# Substitutions in a minibinder against a Thermomonas hemerythrin domain-containing protein

The target was a hemerythrin domain-containing protein from Thermomonas.

Target sequence: MNTSRIKSDHDALYASMGELRRLVQADVAGNAEALFAELKKLDATIKLHLAIEDRMLYPALASASDPQVAAVGKRFQHEMGGLAAAYGDFASRWDSAMRIAAAPGPFQREALGLLDALHARIQHEDLELLPLAEAL

Starting minibinder sequence: LSYYQELFKNIKKYFEPAKDFLNKVRKKGRSTSSGKSLKEVKNSKKLLKIFLEYFLEEVLKAKRESGGEVPEKDFDKLEKQLKDVIKSI

Folding the sequences together gives this model.
């Protein structure tokens, strides 16, 4: 499988997540418009990226005839499969700059937790999963 | 780019590799006599169809919601391309 698009998405996601983290750590209420704009950019990419992985990539690996590849695919399905839903819930709660500015503490805690989970998922994919997916 | 322009661009970006993957799966299916490998080919086609149907749903939703941020002809072209590939699976 050609993984070059997934790798390119990881670079863009790292950049967007880095900017979000910087804004969140500086001043959530003062940066609410910039935060919402950056969340909109992330949303247009991350939804499709997670859907590709959850609906095609992970199941394809999990059904591979090589048992080591299948085990990795199944582990990623189990451990990573809830992240798309968690992201969707987060995006629904924080659907305007006004909502972000009204609750900066809760937003900061939820955003940093989600960014940590996304970062960990992308790191594990780069290290373990993408090399196996290229063999498919 | 607006949200819908970016979403449209990203769906197109993933559609081309999906077509390439379908072609690889078809070649594998034509060249193998293994029952286990044929099950893998059938499963890969099923997953790819589910995945492309998800993209079609997103295109149809975006076409309804975008308010002209992407020309309707561009959505119509992508919708037709997705439908044609799905039908071919």
């Amino acid at each position: 499988m050609n993984t070059s698009r997934i790798k390119s998405d990881h670079d863009a996601l790292y950049a967007s997540m880095g900017e979000l983290r910087r804004l969140v750590q500086a001043d959530v209420a003062g940066n609410a418009e910039a935060l919402f704009a950056e969340l909109k950019k992330l949303d247009a990419t991350i939804k499709l990226h997670l859907a590709i992985e959850d609906r095609m990539l992970y199941p394809a690996l999990a059904s591979a005839s090589d048992p080591q590849v299948a085990a990795v695919g199944k582990r990623f399905q189990h451990e990573m499969g809830g992240l798309a839903a968690a992201y969707g819930d987060f995006a629904s709660r924080w659907d305007s700059a006004m909502r972000i500015a009204a609750a900066p503490g809760p937003f900061q805690r939820e955003a940093l937790g989600l960014l940590d989970a996304l970062h960990a998922r992308i790191q594990h994919e780069d290290l373990e999963l993408l090399p196996l997916a290229e063999a498919l | 780019l607006s949200y819908y322009q970016e979403l449209f661009k990203n769906i197109k970006k993933y559609f081309e590799p999906a077509k390439d993957f379908l072609n690889k799966v078809r070649k594998k299916g034509r060249s193998t006599s293994s029952g286990k490998s044929l099950k893998e080919v059938k499963n890969s086609k099923k997953l790819l169809k589910i995945f492309l149907e998800y993209f079609l749903e997103e295109v149809l939703k975006a076409k309804r919601e975008s308010g002209g941020e992407v020309p309707e002809k561009d959505f119509d072209k992508l919708e037709k391309q997705l439908k044609d590939v799905i039908k071919s699976i």

All structures and binding outcomes here were computed, and none were measured.

## K13R and Y14I

The first variant changed neighboring residues in binder helix 1. K13 had formed a salt bridge with target D9 and lain against target R5, while Y14 had contacted target R5, D9 and I52 and hydrogen-bonded to D9.

From what the model said, the pair likely diminished binding, and the starting design remained the parent. The variant could not be placed reliably on the target. Isoleucine cannot replace tyrosine's hydrogen bond, which may have mattered, but its effect could not be separated from that of K13R.

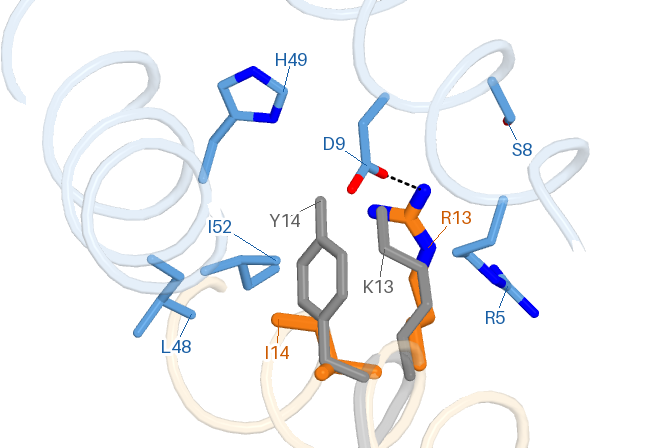
Binder Y14I and K13R near target R5, S8, D9, L48, H49 and I52, with old side chains in gray, new ones in orange and target residues in blue. Here and below, any dashes link polar atoms that lie close in one sampled model; the text counts only contacts that most of the models share.

## Y14L

Leucine replaced binder Y14, whose ring had rested against target R5 and I52 and whose hydroxyl had reached target D9.

Predicted binding under Y14L was impaired, and the substitution was dropped. No dependable bound structure emerged. Leucine is hydrophobic but shorter than tyrosine and has no polar tip, so hydrophobicity alone appeared insufficient at this partly charged site.

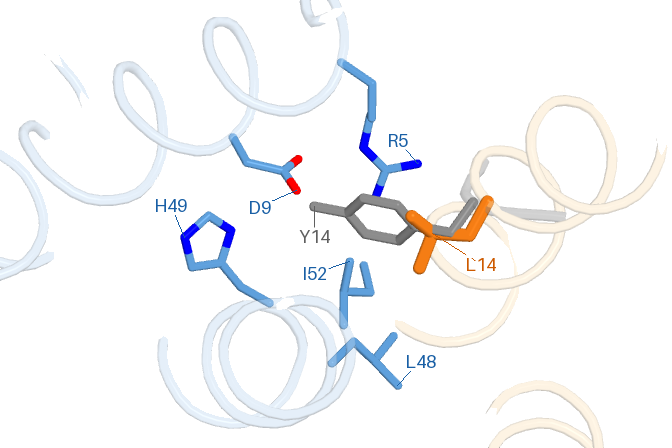
Binder Y14L beside target R5, D9, L48, H49 and I52.

## I11L and P17S

In helix 1, binder I11 had contacted target L48, and binder P17 had contacted target R5.

Per the model, I11L with P17S probably did not alter affinity much, so the parent stayed. Both new side chains kept the old partners. Elsewhere, binder Y14 reached target L48 and binder F51 reached target A51, while binder L7 and F55 lost target L48 and I52, respectively. Leucine resembles isoleucine in size and hydrophobicity, and the surrounding shifts may have balanced out.

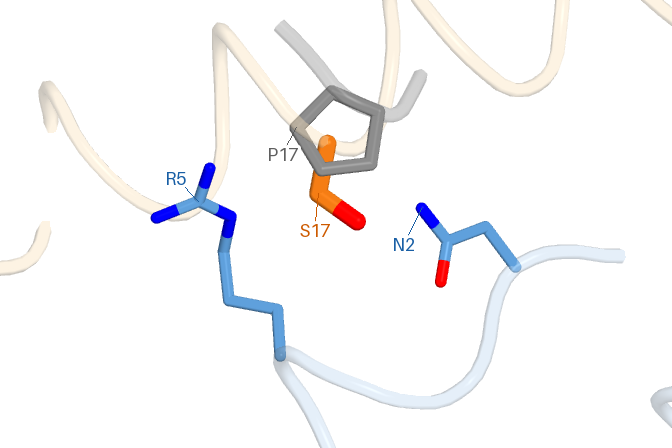
Binder P17S near target N2 and R5.

## L7M, Y14K and F55V

These substitutions spanned helices 1 and 2. Binder L7 had touched target L48, binder F55 had covered target L48 and I52, and binder Y14 had engaged target R5, D9 and I52.

The model indicated that the combination likely diminished binding greatly, and it was not kept. The binding mode was too uncertain to assign contacts. Removing both aromatic rings may have left the target's L48 and I52 patch poorly covered, though no single substitution could be blamed.

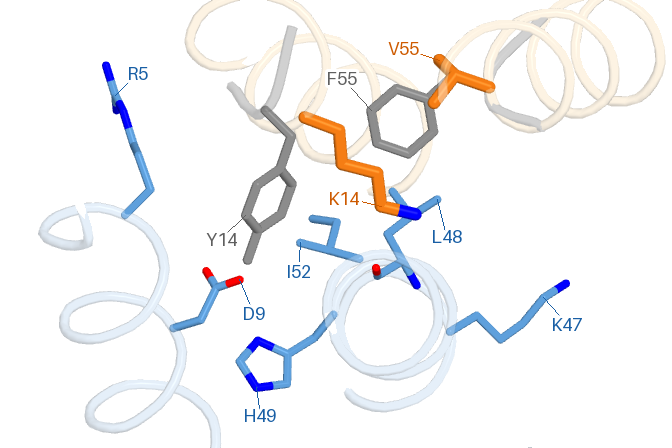
Binder Y14K and F55V, laid onto the parent's pose, with target R5, D9, K47, L48, H49 and I52.

## K13E

This substitution reversed the charge of binder K13, which had paired with target D9 while lying against the positively charged target R5.

Modelled binding under K13E was greatly improved, and the variant became the parent. E13 formed a salt bridge with target R5. Binder N10 gained a hydrogen bond to that arginine as binder P17 lost touch with it, and binder L7 and K36 reached target K47 and S65, respectively. Turning a like-charge neighbor of R5 into a partner was probably worth more than the old bridge to D9.

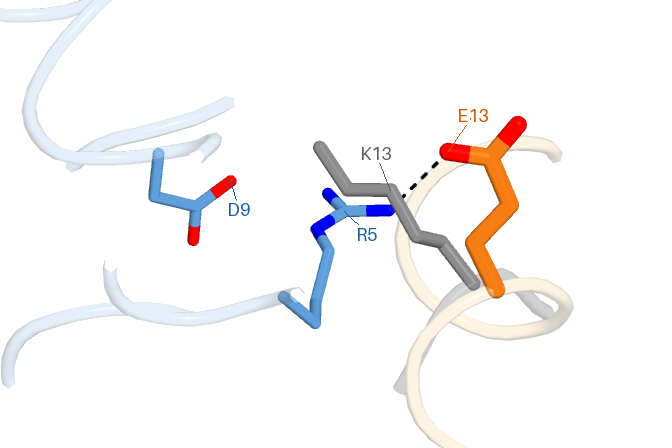
Binder K13E with target R5 and D9.

## Y14T

In the K13E parent, binder Y14 had hydrogen-bonded to target D9 and H49 and rested against target R5 and I52.

Per the model, Y14T probably lowered affinity sharply, and tyrosine was retained. The prediction gave no trustworthy placement for the variant. Threonine also carries a hydroxyl, but holds it close to the backbone, presumably too far back to reach D9 and with little bulk to cover I52.

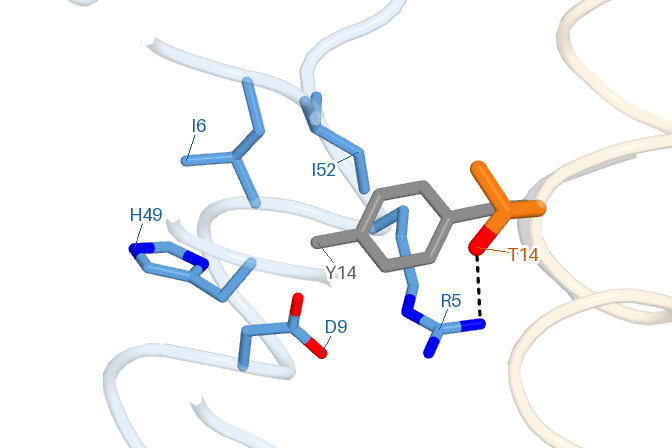
Binder Y14T with target R5, I6, D9, H49 and I52.

## Y3L

Near the start of helix 1, binder Y3 had lain against target D43 and A44 and hydrogen-bonded to target D43 and K47.

From what the model said, Y3L likely diminished binding by a wide margin, so the parent was unchanged. Leucine still touched D43 and A44 but made neither hydrogen bond. Binder L7 also lost target K47 and L48, and binder Y14 lost its bond to target H49 while gaining contact with target L48. The tyrosine hydroxyl, able to both donate and accept, probably anchored this end of the helix.

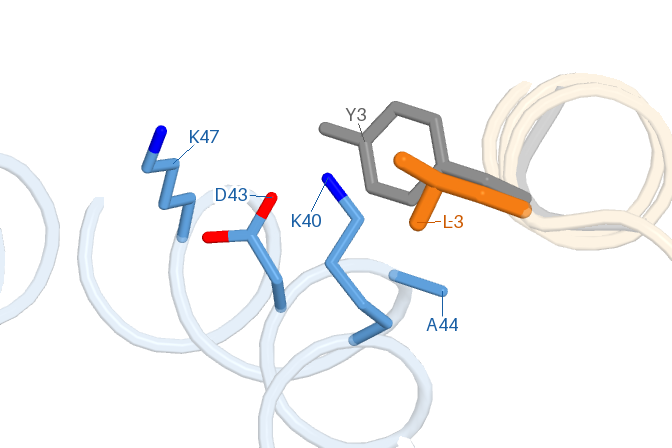
Binder Y3L with target K40, D43, A44 and K47.

## F21L

Further along helix 1, binder F21 had contacted target M1 and L136, the two ends of the target chain.

Computed binding under F21L was impaired, and phenylalanine stayed. Leucine found no consistent partner on the target. Binder Y14 also lost its hydrogen bond to target H49, and binder K36 lost target S65. The smaller side chain likely lacked the reach to meet the hydrophobic terminal residues.

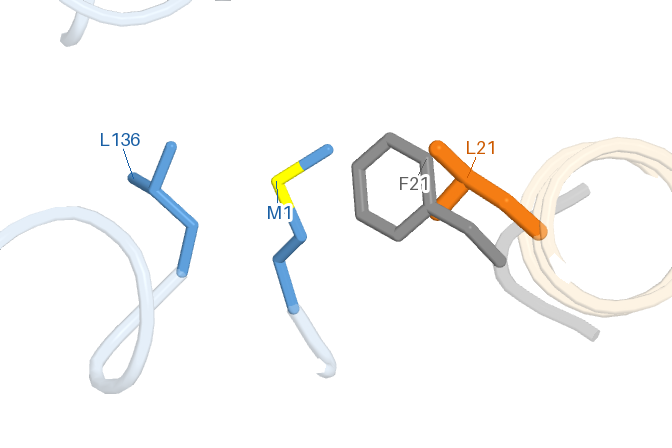
Binder F21L with target M1 and L136.

## L47A and F55L

Both substitutions shrank side chains in helix 2. Binder L47 had sat against target P59 and A60, and binder F55 against target L48 and I52.

Per the model, the pair probably boosted affinity substantially, and both joined K13E in the parent. A47 only grazed target R55, M56 and P59, and L55 only brushed target L48. However, binder N10 gained a hydrogen bond to target T45, and binder Y14 settled against target L48 and H49, giving up its hydrogen bond to H49. Binder L7 lost target K47. Less bulk on helix 2 may have let helix 1 seat better, although neither substitution was tested alone.

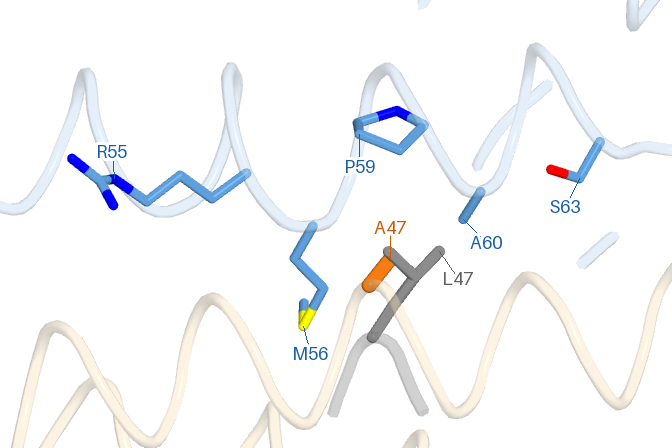
Binder L47A with target R55, M56, P59, A60 and S63.

## F51H

Binder F51, in helix 2, had occupied a largely nonpolar surface formed by target A51, I52, R55 and M56.

The model suggested that F51H likely diminished binding severely, and it was set aside. Histidine kept all those partners except A51. Among other shifts, binder F21 lost target L136 and binder E40 lost target S63, while binder Y14 gained a hydrogen bond to the backbone of target H49. Burying a polar ring without a hydrogen-bond partner is costly, which may explain the drop despite the similar shape.

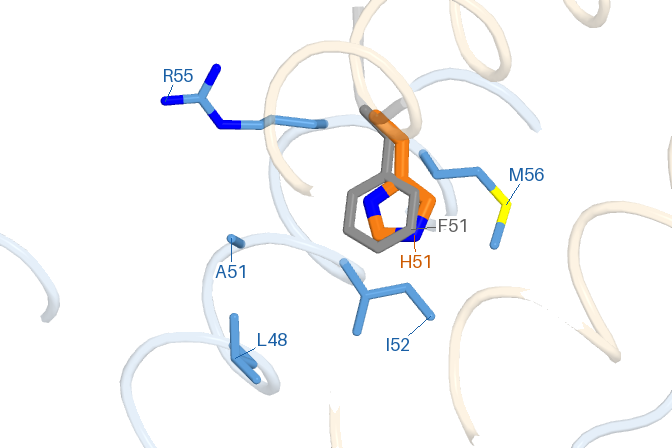
Binder F51H with target L48, A51, I52, R55 and M56.

## Y14G and K24W

Binder Y14 had spanned target R5, D9, L48, H49 and I52, whereas binder K24, later in helix 1, had only skimmed target M1 and L136.

Predicted binding under Y14G and K24W was strongly impaired, and neither was kept. W24 lay against M1 and L136 and hydrogen-bonded to the L136 backbone, and new hydrogen bonds formed to target N2 and R5. But G14 made only faint contact, binder L7 and I11 both lost target L48, and binder N10 lost its bond to target R5. Gains at the edge apparently could not offset an emptied center, and glycine may also have destabilized the helix.

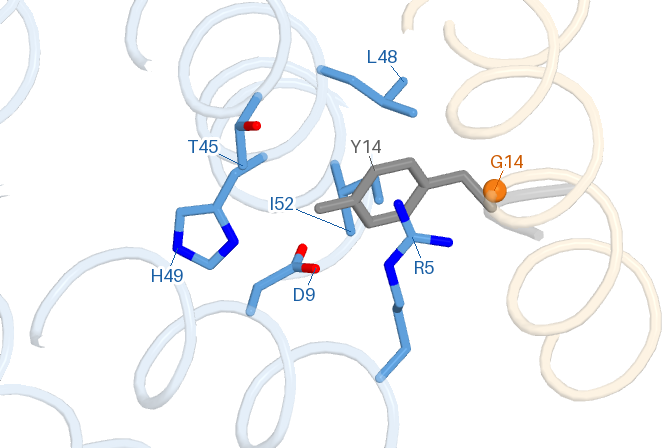
Binder Y14G with target R5, D9, T45, L48, H49 and I52.

## I11K

Lysine replaced binder I11, which had rested against target L48 from the middle of helix 1.

Per the model, I11K probably lowered affinity a great deal, and the parent stood. No reliable complex was predicted. The likely difficulty was burying a charged amine against a leucine, which cannot make up for the water the charge loses.

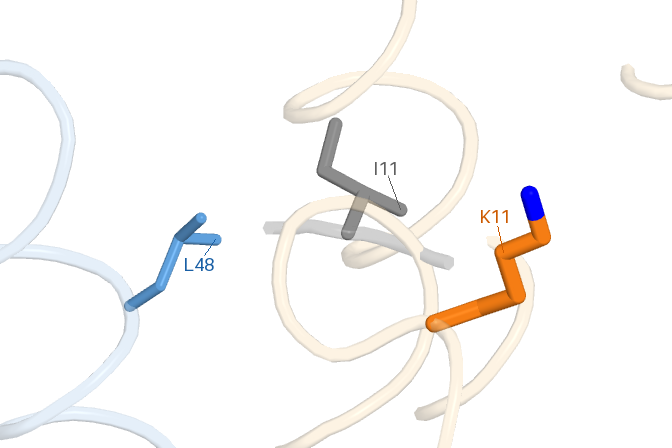
Binder I11K, laid onto the parent's pose, with target L48.

## S37D, L48I and I50S

All three positions lay in helix 2. Binder S37 had made marginal contact with target S65, binder L48 had touched target M56, and binder I50 had leaned on target R55.

Modelled binding under these substitutions was improved, and all three were carried into the parent. D37 hydrogen-bonded to target S65 and S50 to target R55, while I48 stayed against target M56. Binder A47 also closed on M56, and binder F51 lost target R55. Matching polar target residues with polar partners plausibly helped, but the credit belonged to the set as a whole.

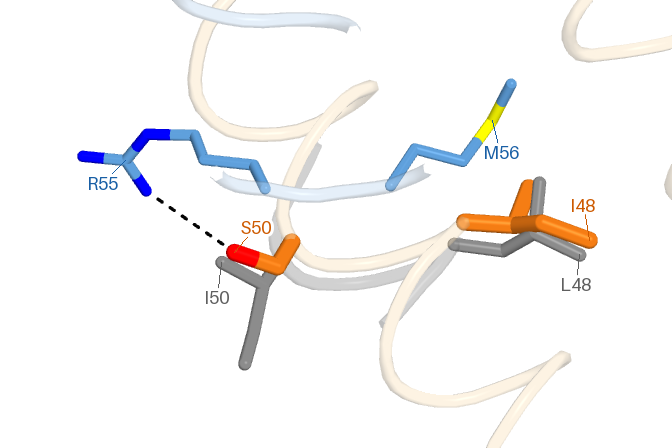
Binder L48I and I50S with target R55 and M56.

## E6D and Y14R

In helix 1, binder E6 had touched target A44. Binder Y14 had contacted target R5, L48, H49 and I52 and hydrogen-bonded to target D9.

From what the model said, the pair likely had little effect on binding, and it was not adopted. The shorter D6 scarcely reached A44. R14 formed a salt bridge with target D9 and kept contact with target R5, L48 and I52, though it brought a positive charge close to R5. Arginine's length and flat, hydrogen-bonding head may have let it stand in for tyrosine. Lysine lacks that flat group, but had been tried only alongside other substitutions, so the two could not be compared directly.

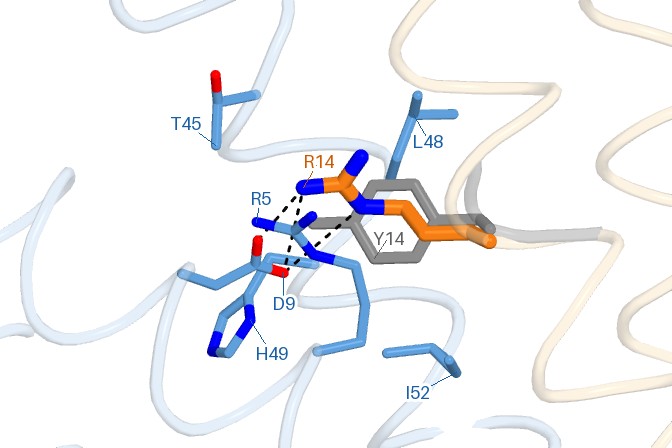
Binder Y14R with target R5, D9, T45, L48, H49 and I52.

## I11F

This variant put an aromatic ring in place of binder I11, which had contacted target L48.

Predicted binding under I11F was roughly preserved, and the parent kept isoleucine. F11 still met target L48, while binder L7 and Y54 lost that contact and binder Y3 lost its hydrogen bond to target K47. Taken with the leucine and lysine variants, this suggested that hydrophobicity mattered more here than exact shape.

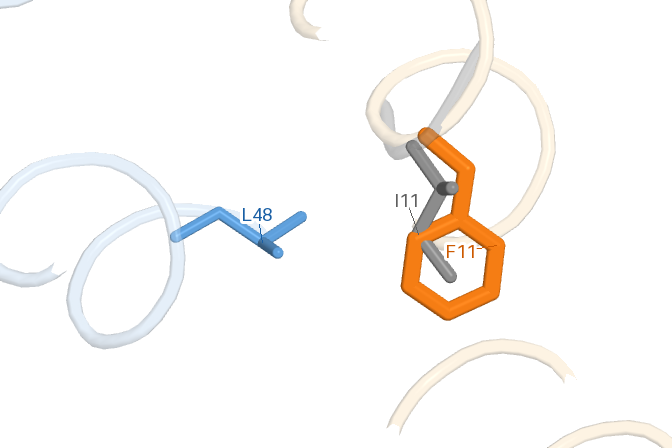
Binder I11F with target L48.

## F51Q

Glutamine replaced binder F51, whose ring had covered target A51, I52 and M56.

Per the model, F51Q probably lowered affinity, and it was left out. Q51 retained I52 and M56 but not A51. Binder I48 lost target M56 and binder N10 lost its bond to target T45, although binder Y14 gained a bond to target H49 and binder E58 reached target L48. As with histidine, a polar side chain seemed poorly suited to this nonpolar surface.

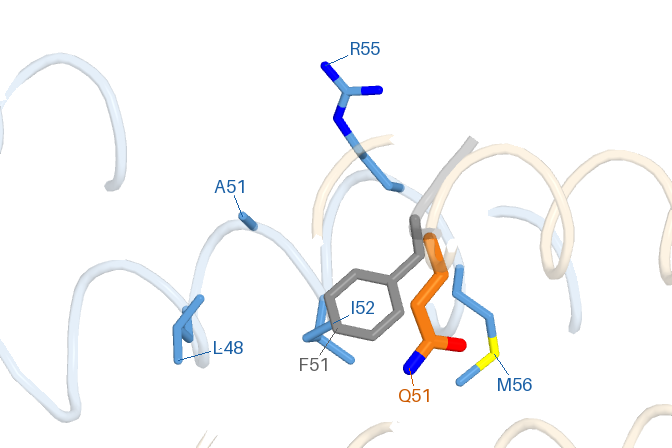
Binder F51Q with target L48, A51, I52, R55 and M56.

## K13E, S37D, L47A, L48I, I50S and F55L together

The highest-ranked design carried these six substitutions and was predicted to bind far better than the starting design, with a confidently modelled interface.

Final sequence: LSYYQELFKNIKEYFEPAKDFLNKVRKKGRSTSSGKDLKEVKNSKKAIKSFLEYLLEEVLKAKRESGGEVPEKDFDKLEKQLKDVIKSI

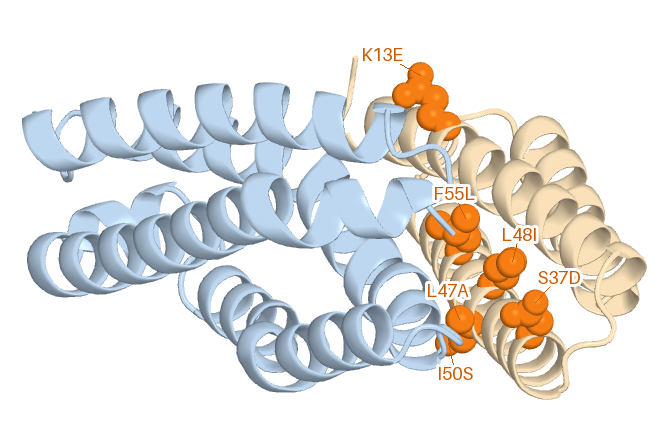
The whole final complex, with the target in pale blue, the binder in pale orange and side chains that differ from the start as orange spheres.

## What the predictions favored

The predictions favored a hydrophobic center over target L48, A51, I52 and M56. Binder position 11 accepted isoleucine, leucine or phenylalanine, and position 51 did better with phenylalanine than with either polar replacement. Binder F21 extended this surface to target M1 and L136.

Around that center, they favored matched polar groups: binder Y3 bonding to target D43 and K47, glutamate at binder position 13 facing target R5, and a long side chain at position 14 that both covered target I52 and bonded to target D9. Tyrosine filled that role, as did arginine alongside E6D. On helix 2, the smaller binder A47 and L55 were favored as a pair, and D37, I48 and S50 as a set that added hydrogen bonds to target S65 and R55.

The predictions argued against lysine at binder positions 11 and 13, short or purely aliphatic residues at 14, polar residues at 51, and leucine in place of the aromatic rings at 3 and 21.